Designing a minibinder against a Lysobacter winged helix regulator

The target is a winged helix family transcriptional regulator from Lysobacter, possibly a single domain of it: MGDLTLRTMTCPDPPLLVFDDIAIDLNGRRLLRAGEEQPLDPRAFAVLCLLARSPGQVFSPEEILDEVWGHRRVPPGAVGQIVGVLRAALGDDVHQPRYLHAVRGYGYRFDRPDG

The starting design is a minibinder of 75 residues: SKEEIKKEGKKIFKKLLKNYKTDPLIREALEEAGNNPKSIKAAVQFIAHSYGYSKELVKAAGDEGERVMKELLAQ

The site lies on the target's strands and adjoining loops. Binder helix 3 sets Phe46 against target Leu16, Ala23, Asp25 and Leu32, and also reaches the target's Asp20, Asp21 and Gly35. From helix 2, binder Glu32 forms a salt bridge with target Arg112, while the Lys55 and Lys59 of binder helix 4 meet target Glu36.

All structures and binding outcomes here are computer predictions, not measurements. Each variant is made from the reference, the best design so far, and its mutations are kept only if it does better.

Is E3K expected to enhance or reduce affinity? It is expected to do neither. Binder position 3, in helix 1, has no lasting contact with the target as glutamate or lysine, which probably explains why reversing its charge matters so little.

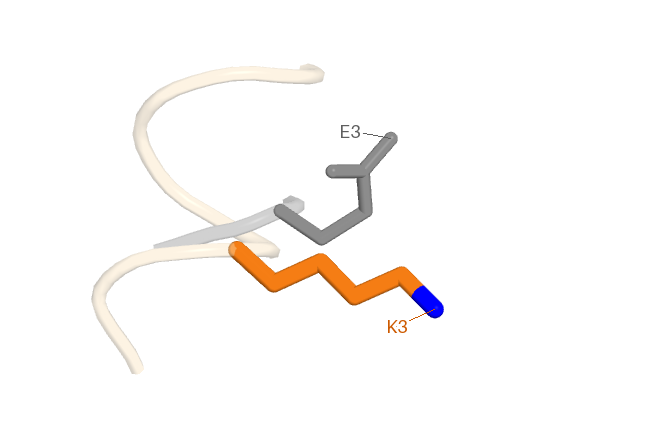
E3K is shown with the old side chain gray and the new one orange; target residues, blue in these close-ups, are too distant to appear here. These views use one predicted model apiece and draw its polar contacts as dashes; the description keeps to bonds found in a majority of the models.

What does A42K mean for binding? Predicted binding is greatly reduced. Binder Ala42, in helix 3, rests against target Asp21, and with lysine there the binder has no reliable placement. A positive charge beside aspartate sounds attractive, but the long side chain probably lacks room.

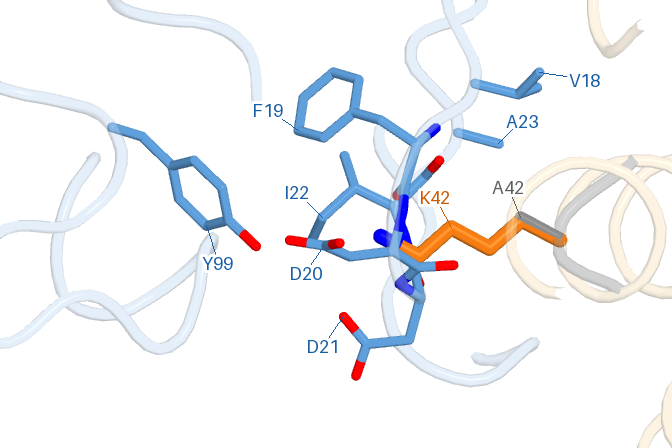
A42K is overlaid on the reference pose, with target Val18 through Ala23 and Tyr99.

True or false: A33M changes binding very little? False; modelled binding deteriorates sharply. Binder Ala33, in helix 2, just grazes target Val18, and the methionine variant yields no convincing complex. A light contact need not mean there is space to fill.

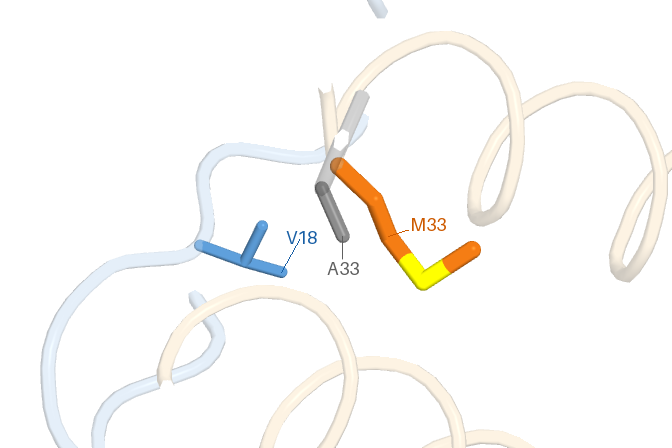
A33M is shown beside target Val18.

Does F46H weaken or strengthen the association? It is predicted to weaken it greatly. Binder Phe46 covers target Leu16, Ala23 and Leu32, along with Asp25, whereas histidine leaves the docking uncertain. The smaller, more polar ring is probably a poor partner for this mostly hydrophobic patch.

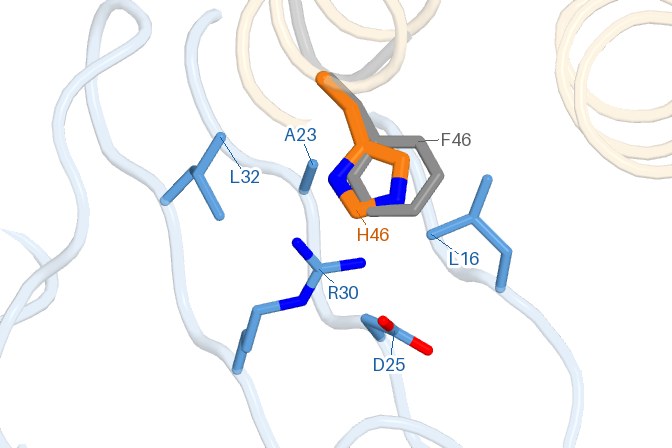
F46H is overlaid on the reference pose, with target Leu16, Ala23, Asp25, Arg30 and Leu32.

Does A43M leave binding unchanged? No, computed binding falls steeply. Binder Ala43, in helix 3, lightly touches target Val18, and with methionine no dependable bound arrangement emerges. The extra bulk may hold the helix away from the target's strand.

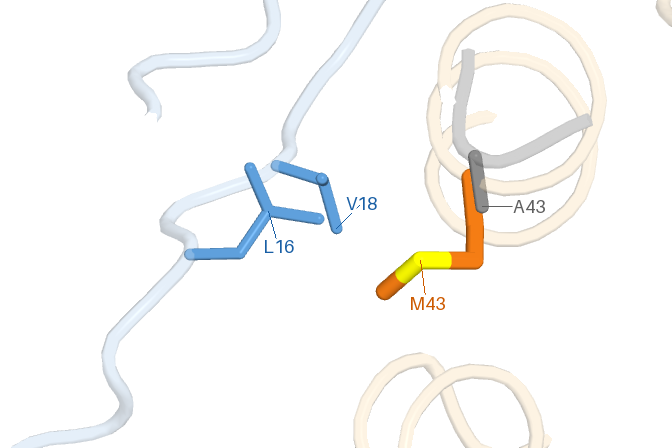
A43M is shown with target Leu16 and Val18.

Does the variant with Q45T and S50E outperform the reference? No, it is predicted to underperform badly. In binder helix 3, Gln45 lies against target Ala34 and Gly35, hydrogen bonding to the latter's backbone, and Ser50 brushes target Arg30. The variant cannot be placed with confidence. Threonine may be too short for that hydrogen bond, but either mutation could be responsible.

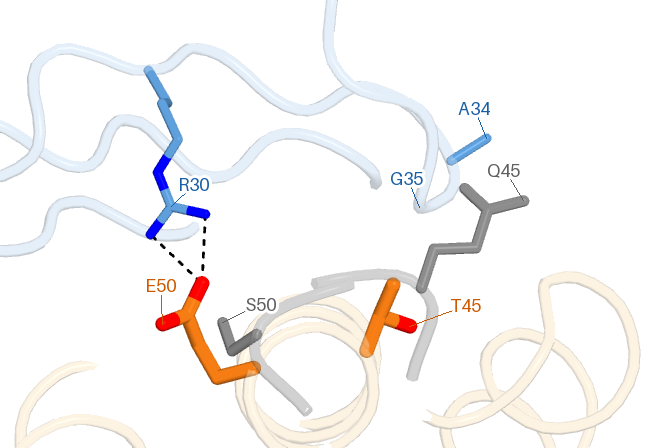
Q45T and S50E are shown with target Arg30, Ala34 and Gly35.

Should we expect E28A to raise or lower affinity? It is expected to raise it, and this variant becomes the reference. Binder Glu28, in helix 2, has no persistent target contact, while alanine just reaches target Leu16. So slight a contact hardly explains the gain; removing a charge near a nonpolar surface may help.

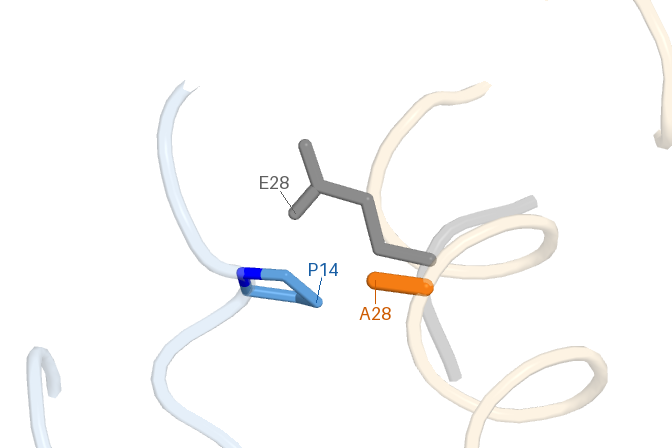
E28A is shown beside target Pro14.

What is the consequence of combining A29Y and K38R? Predicted binding is much reduced. Binder Ala29, in helix 2, skims target Leu16 and Val18, and binder Lys38, in helix 3, skims target Asp20. The variant finds no clear binding position. Since arginine preserves the charge, crowding by tyrosine is a plausible cause, though neither mutation is tested alone.

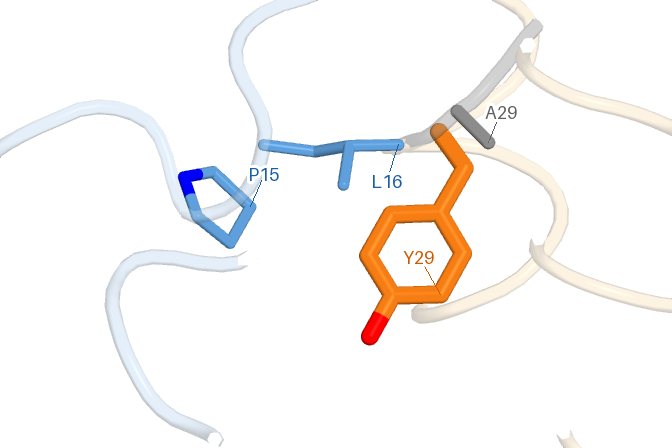
A29Y is shown with target Pro15 and Leu16.

True or false: A42V makes little difference to binding? False; predicted binding is far worse. Where binder Ala42 meets only target Asp21, valine also presses on target Val18, Ile22 and Ala23, and binder His49 gains contact with target Glu37. More contacts need not mean a better fit. As with lysine, the likely difficulty is too much side chain for the space.

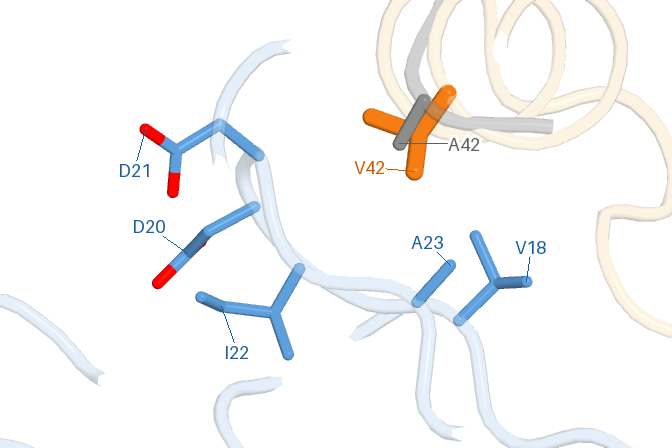
A42V is shown with target Val18, Asp20, Asp21, Ile22 and Ala23.

Does K38E loosen or tighten the association? It loosens the modelled association severely. Binder Lys38 only brushes target Asp20, but glutamate lies against it, bringing two negative charges together. Repulsion from this acidic loop is a reasonable explanation.

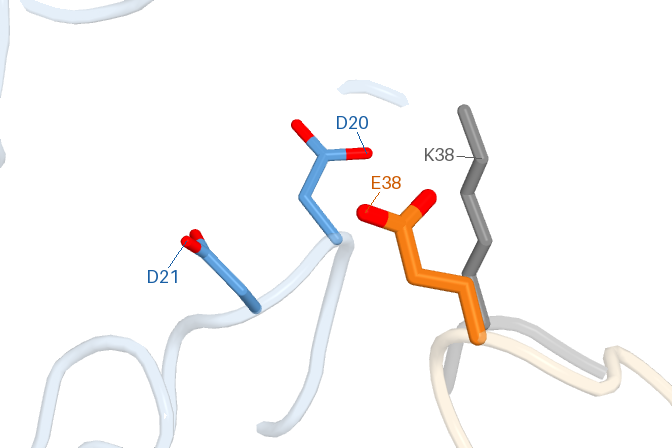
K38E is shown with target Asp20 and Asp21.

Do E32F and F46L together leave binding unchanged? No, predicted binding drops a long way. Binder Glu32 lies along target Leu16, Leu17 and Val18, hydrogen bonds to the Val18 backbone and pairs with target Arg112. Binder Phe46 covers its hydrophobic patch and touches target Arg30. The variant has no trustworthy docking. Phenylalanine cannot supply glutamate's polar bonds, and leucine offers less surface than an aromatic ring, so either or both may be at fault.

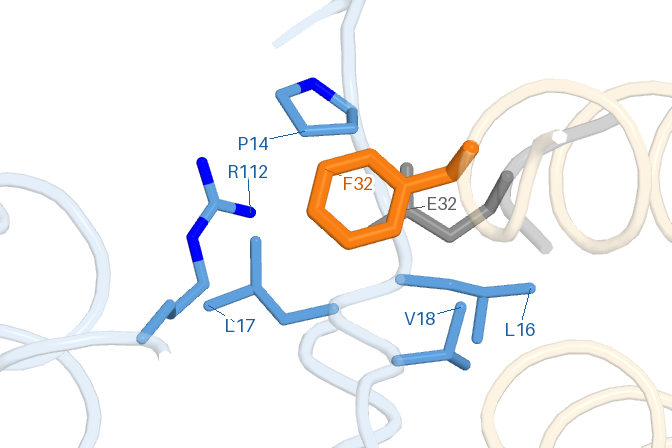
E32F is shown with target Pro14, Leu16, Leu17, Val18 and Arg112.

Is it fair to say that K38H outperforms the reference? No, its computed binding falls far short. Lysine and histidine at this binder position both touch target Asp20 lightly, so the contacts do not explain the loss. Histidine is mostly uncharged at neutral pH, however, and together with K38E this suggests that a positive charge matters here.

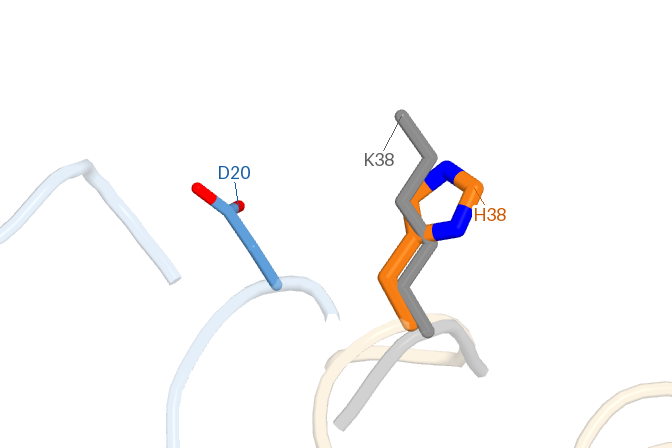
K38H is shown beside target Asp20.

Are A42E and Q45Y together expected to enhance or reduce affinity? They are expected to reduce it greatly. In the reference, binder Ala42 sits against target Asp21 and binder Gln45 bonds to the backbone of target Gly35; the variant's placement is unresolved. Glutamate would add bulk and negative charge beside an aspartate, and tyrosine could lose the hydrogen bond, but their effects cannot be separated.

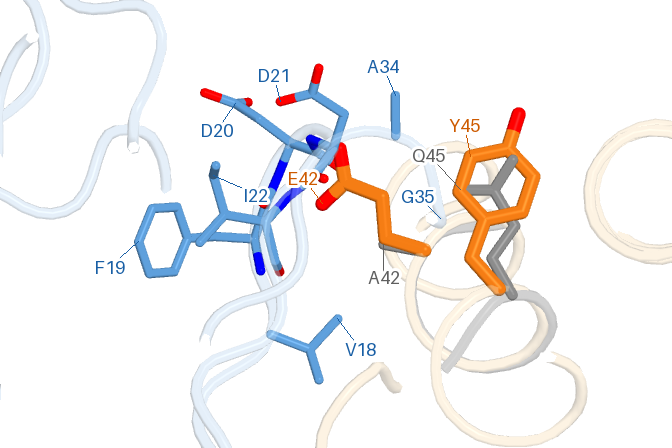
A42E and Q45Y are overlaid on the reference pose, with target Val18 through Ile22, Ala34 and Gly35.

How would you sum up the effect of A43Q? Much reduced binding is predicted. The light touch of binder Ala43 on target Val18 gives way to an ill-defined complex. Polar glutamine and nonpolar methionine fare alike here, which points to size as the problem.

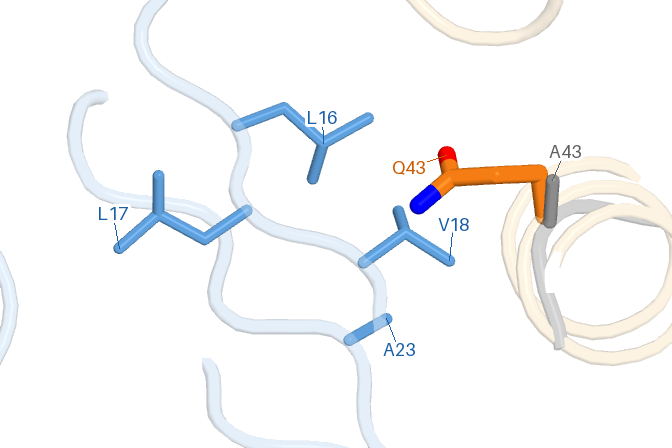
A43Q is overlaid on the reference pose, with target Leu16, Leu17, Val18 and Ala23.

True or false: S39F hardly alters binding? False; predicted binding improves, and S39F joins E28A in the reference. Binder Ser39, in helix 3, makes only glancing contact with target Val18, Phe19, Asp20 and Asp114. Phenylalanine settles against target Phe19, Asp20, Asp114 and Gly115. Its broad ring appears to fill space beside the end of the target chain that serine leaves open.

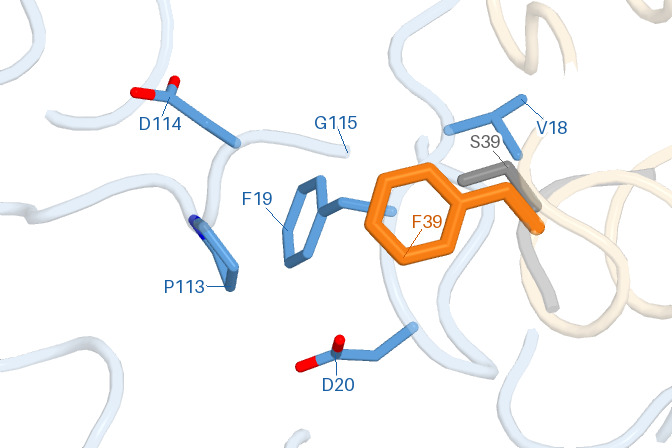
S39F is shown with target Val18, Phe19, Asp20, Pro113, Asp114 and Gly115.

Does Q45A weaken or strengthen the association? It is predicted to weaken it. Binder Gln45 rests on target Gly35 and hydrogen bonds to its backbone, whereas alanine keeps only a faint contact. Glycine has no side chain to engage, so glutamine's reach and amide group probably suit this loop.

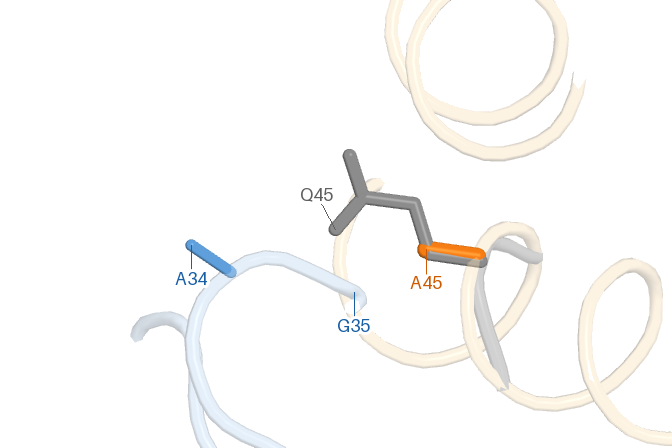
Q45A is shown with target Ala34 and Gly35.

Does K15M leave binding unchanged? Yes, computed binding is about the same, and the reference stands. Neither lysine nor methionine at binder position 15 keeps a contact with the target, consistent with helix 1 lying outside the interface.

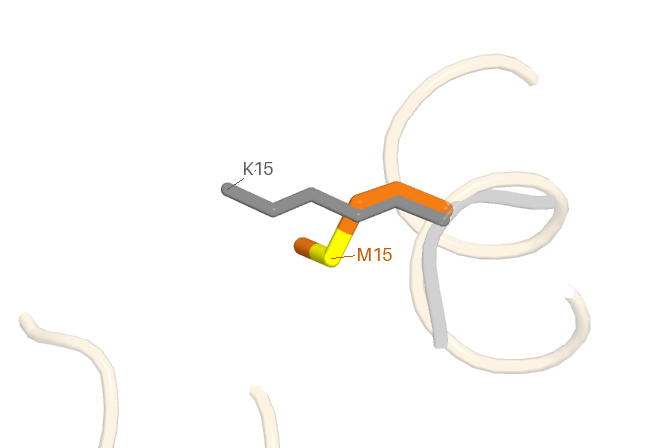
K15M is shown with no target residue near enough to draw.

Does the variant with E31R and V58I outperform the reference? Yes, it is predicted to, and both mutations are kept. In binder helix 2, Glu31 has no stable target contact, while arginine forms a salt bridge with target Asp13. In helix 4, binder position 58 grazes target Gly35 as either valine or isoleucine. Elsewhere, binder Ala28 gains contact with target Pro14, and binder His49 gains a hydrogen bond to target Arg30. The salt bridge is an appealing explanation, but neither mutation can be credited alone.

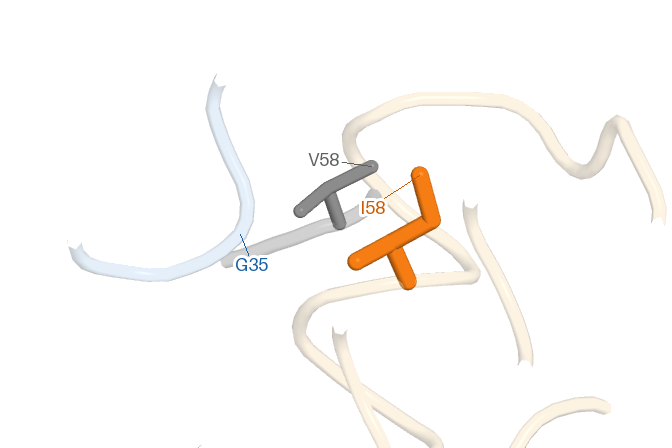
V58I is shown beside target Gly35.

The best design overall carries E28A, E31R, S39F and V58I. It has a confidently modelled interface and is predicted to bind far better than the starting design. Its sequence is: SKEEIKKEGKKIFKKLLKNYKTDPLIRAALREAGNNPKFIKAAVQFIAHSYGYSKELIKAAGDEGERVMKELLAQ

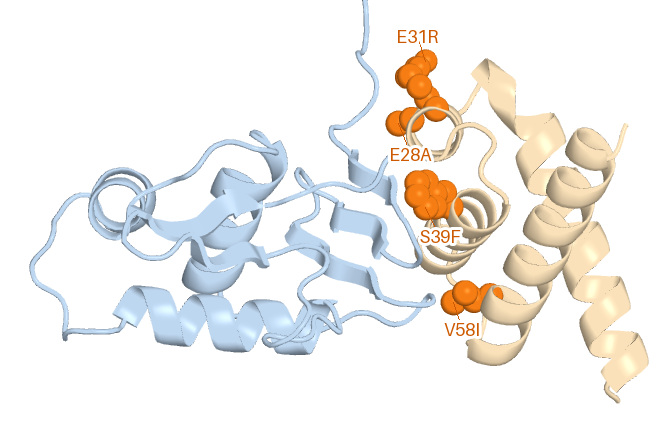
The whole final complex is shown with the target pale blue, the binder pale orange and the side chains that differ from the start as orange spheres.

What, then, does this target want from a binder? The predictions favor two aromatic anchors on binder helix 3: Phe46 on the patch around target Leu16, Ala23 and Leu32, and Phe39 against target Phe19, Asp20 and Pro113 through Gly115. Around these they favor matched polar groups, with binder Gln45 reaching the backbone of target Gly35 and binder Lys38 beside target Asp20, despite the like charge of target Arg98 nearby. The best design also pairs binder Glu32 with target Arg112 and binder Arg31 with target Asp13, and hydrogen bonds binder His49 and Ser50 to target Arg30, though their individual contributions are untested.

The predictions also favor alanine over glutamate at binder position 28, and keeping alanine at positions 33, 42 and 43, and less certainly 29. They argue against adding bulk at those small residues, putting histidine in place of Phe46, shortening Gln45 or giving up the positive charge at binder position 38.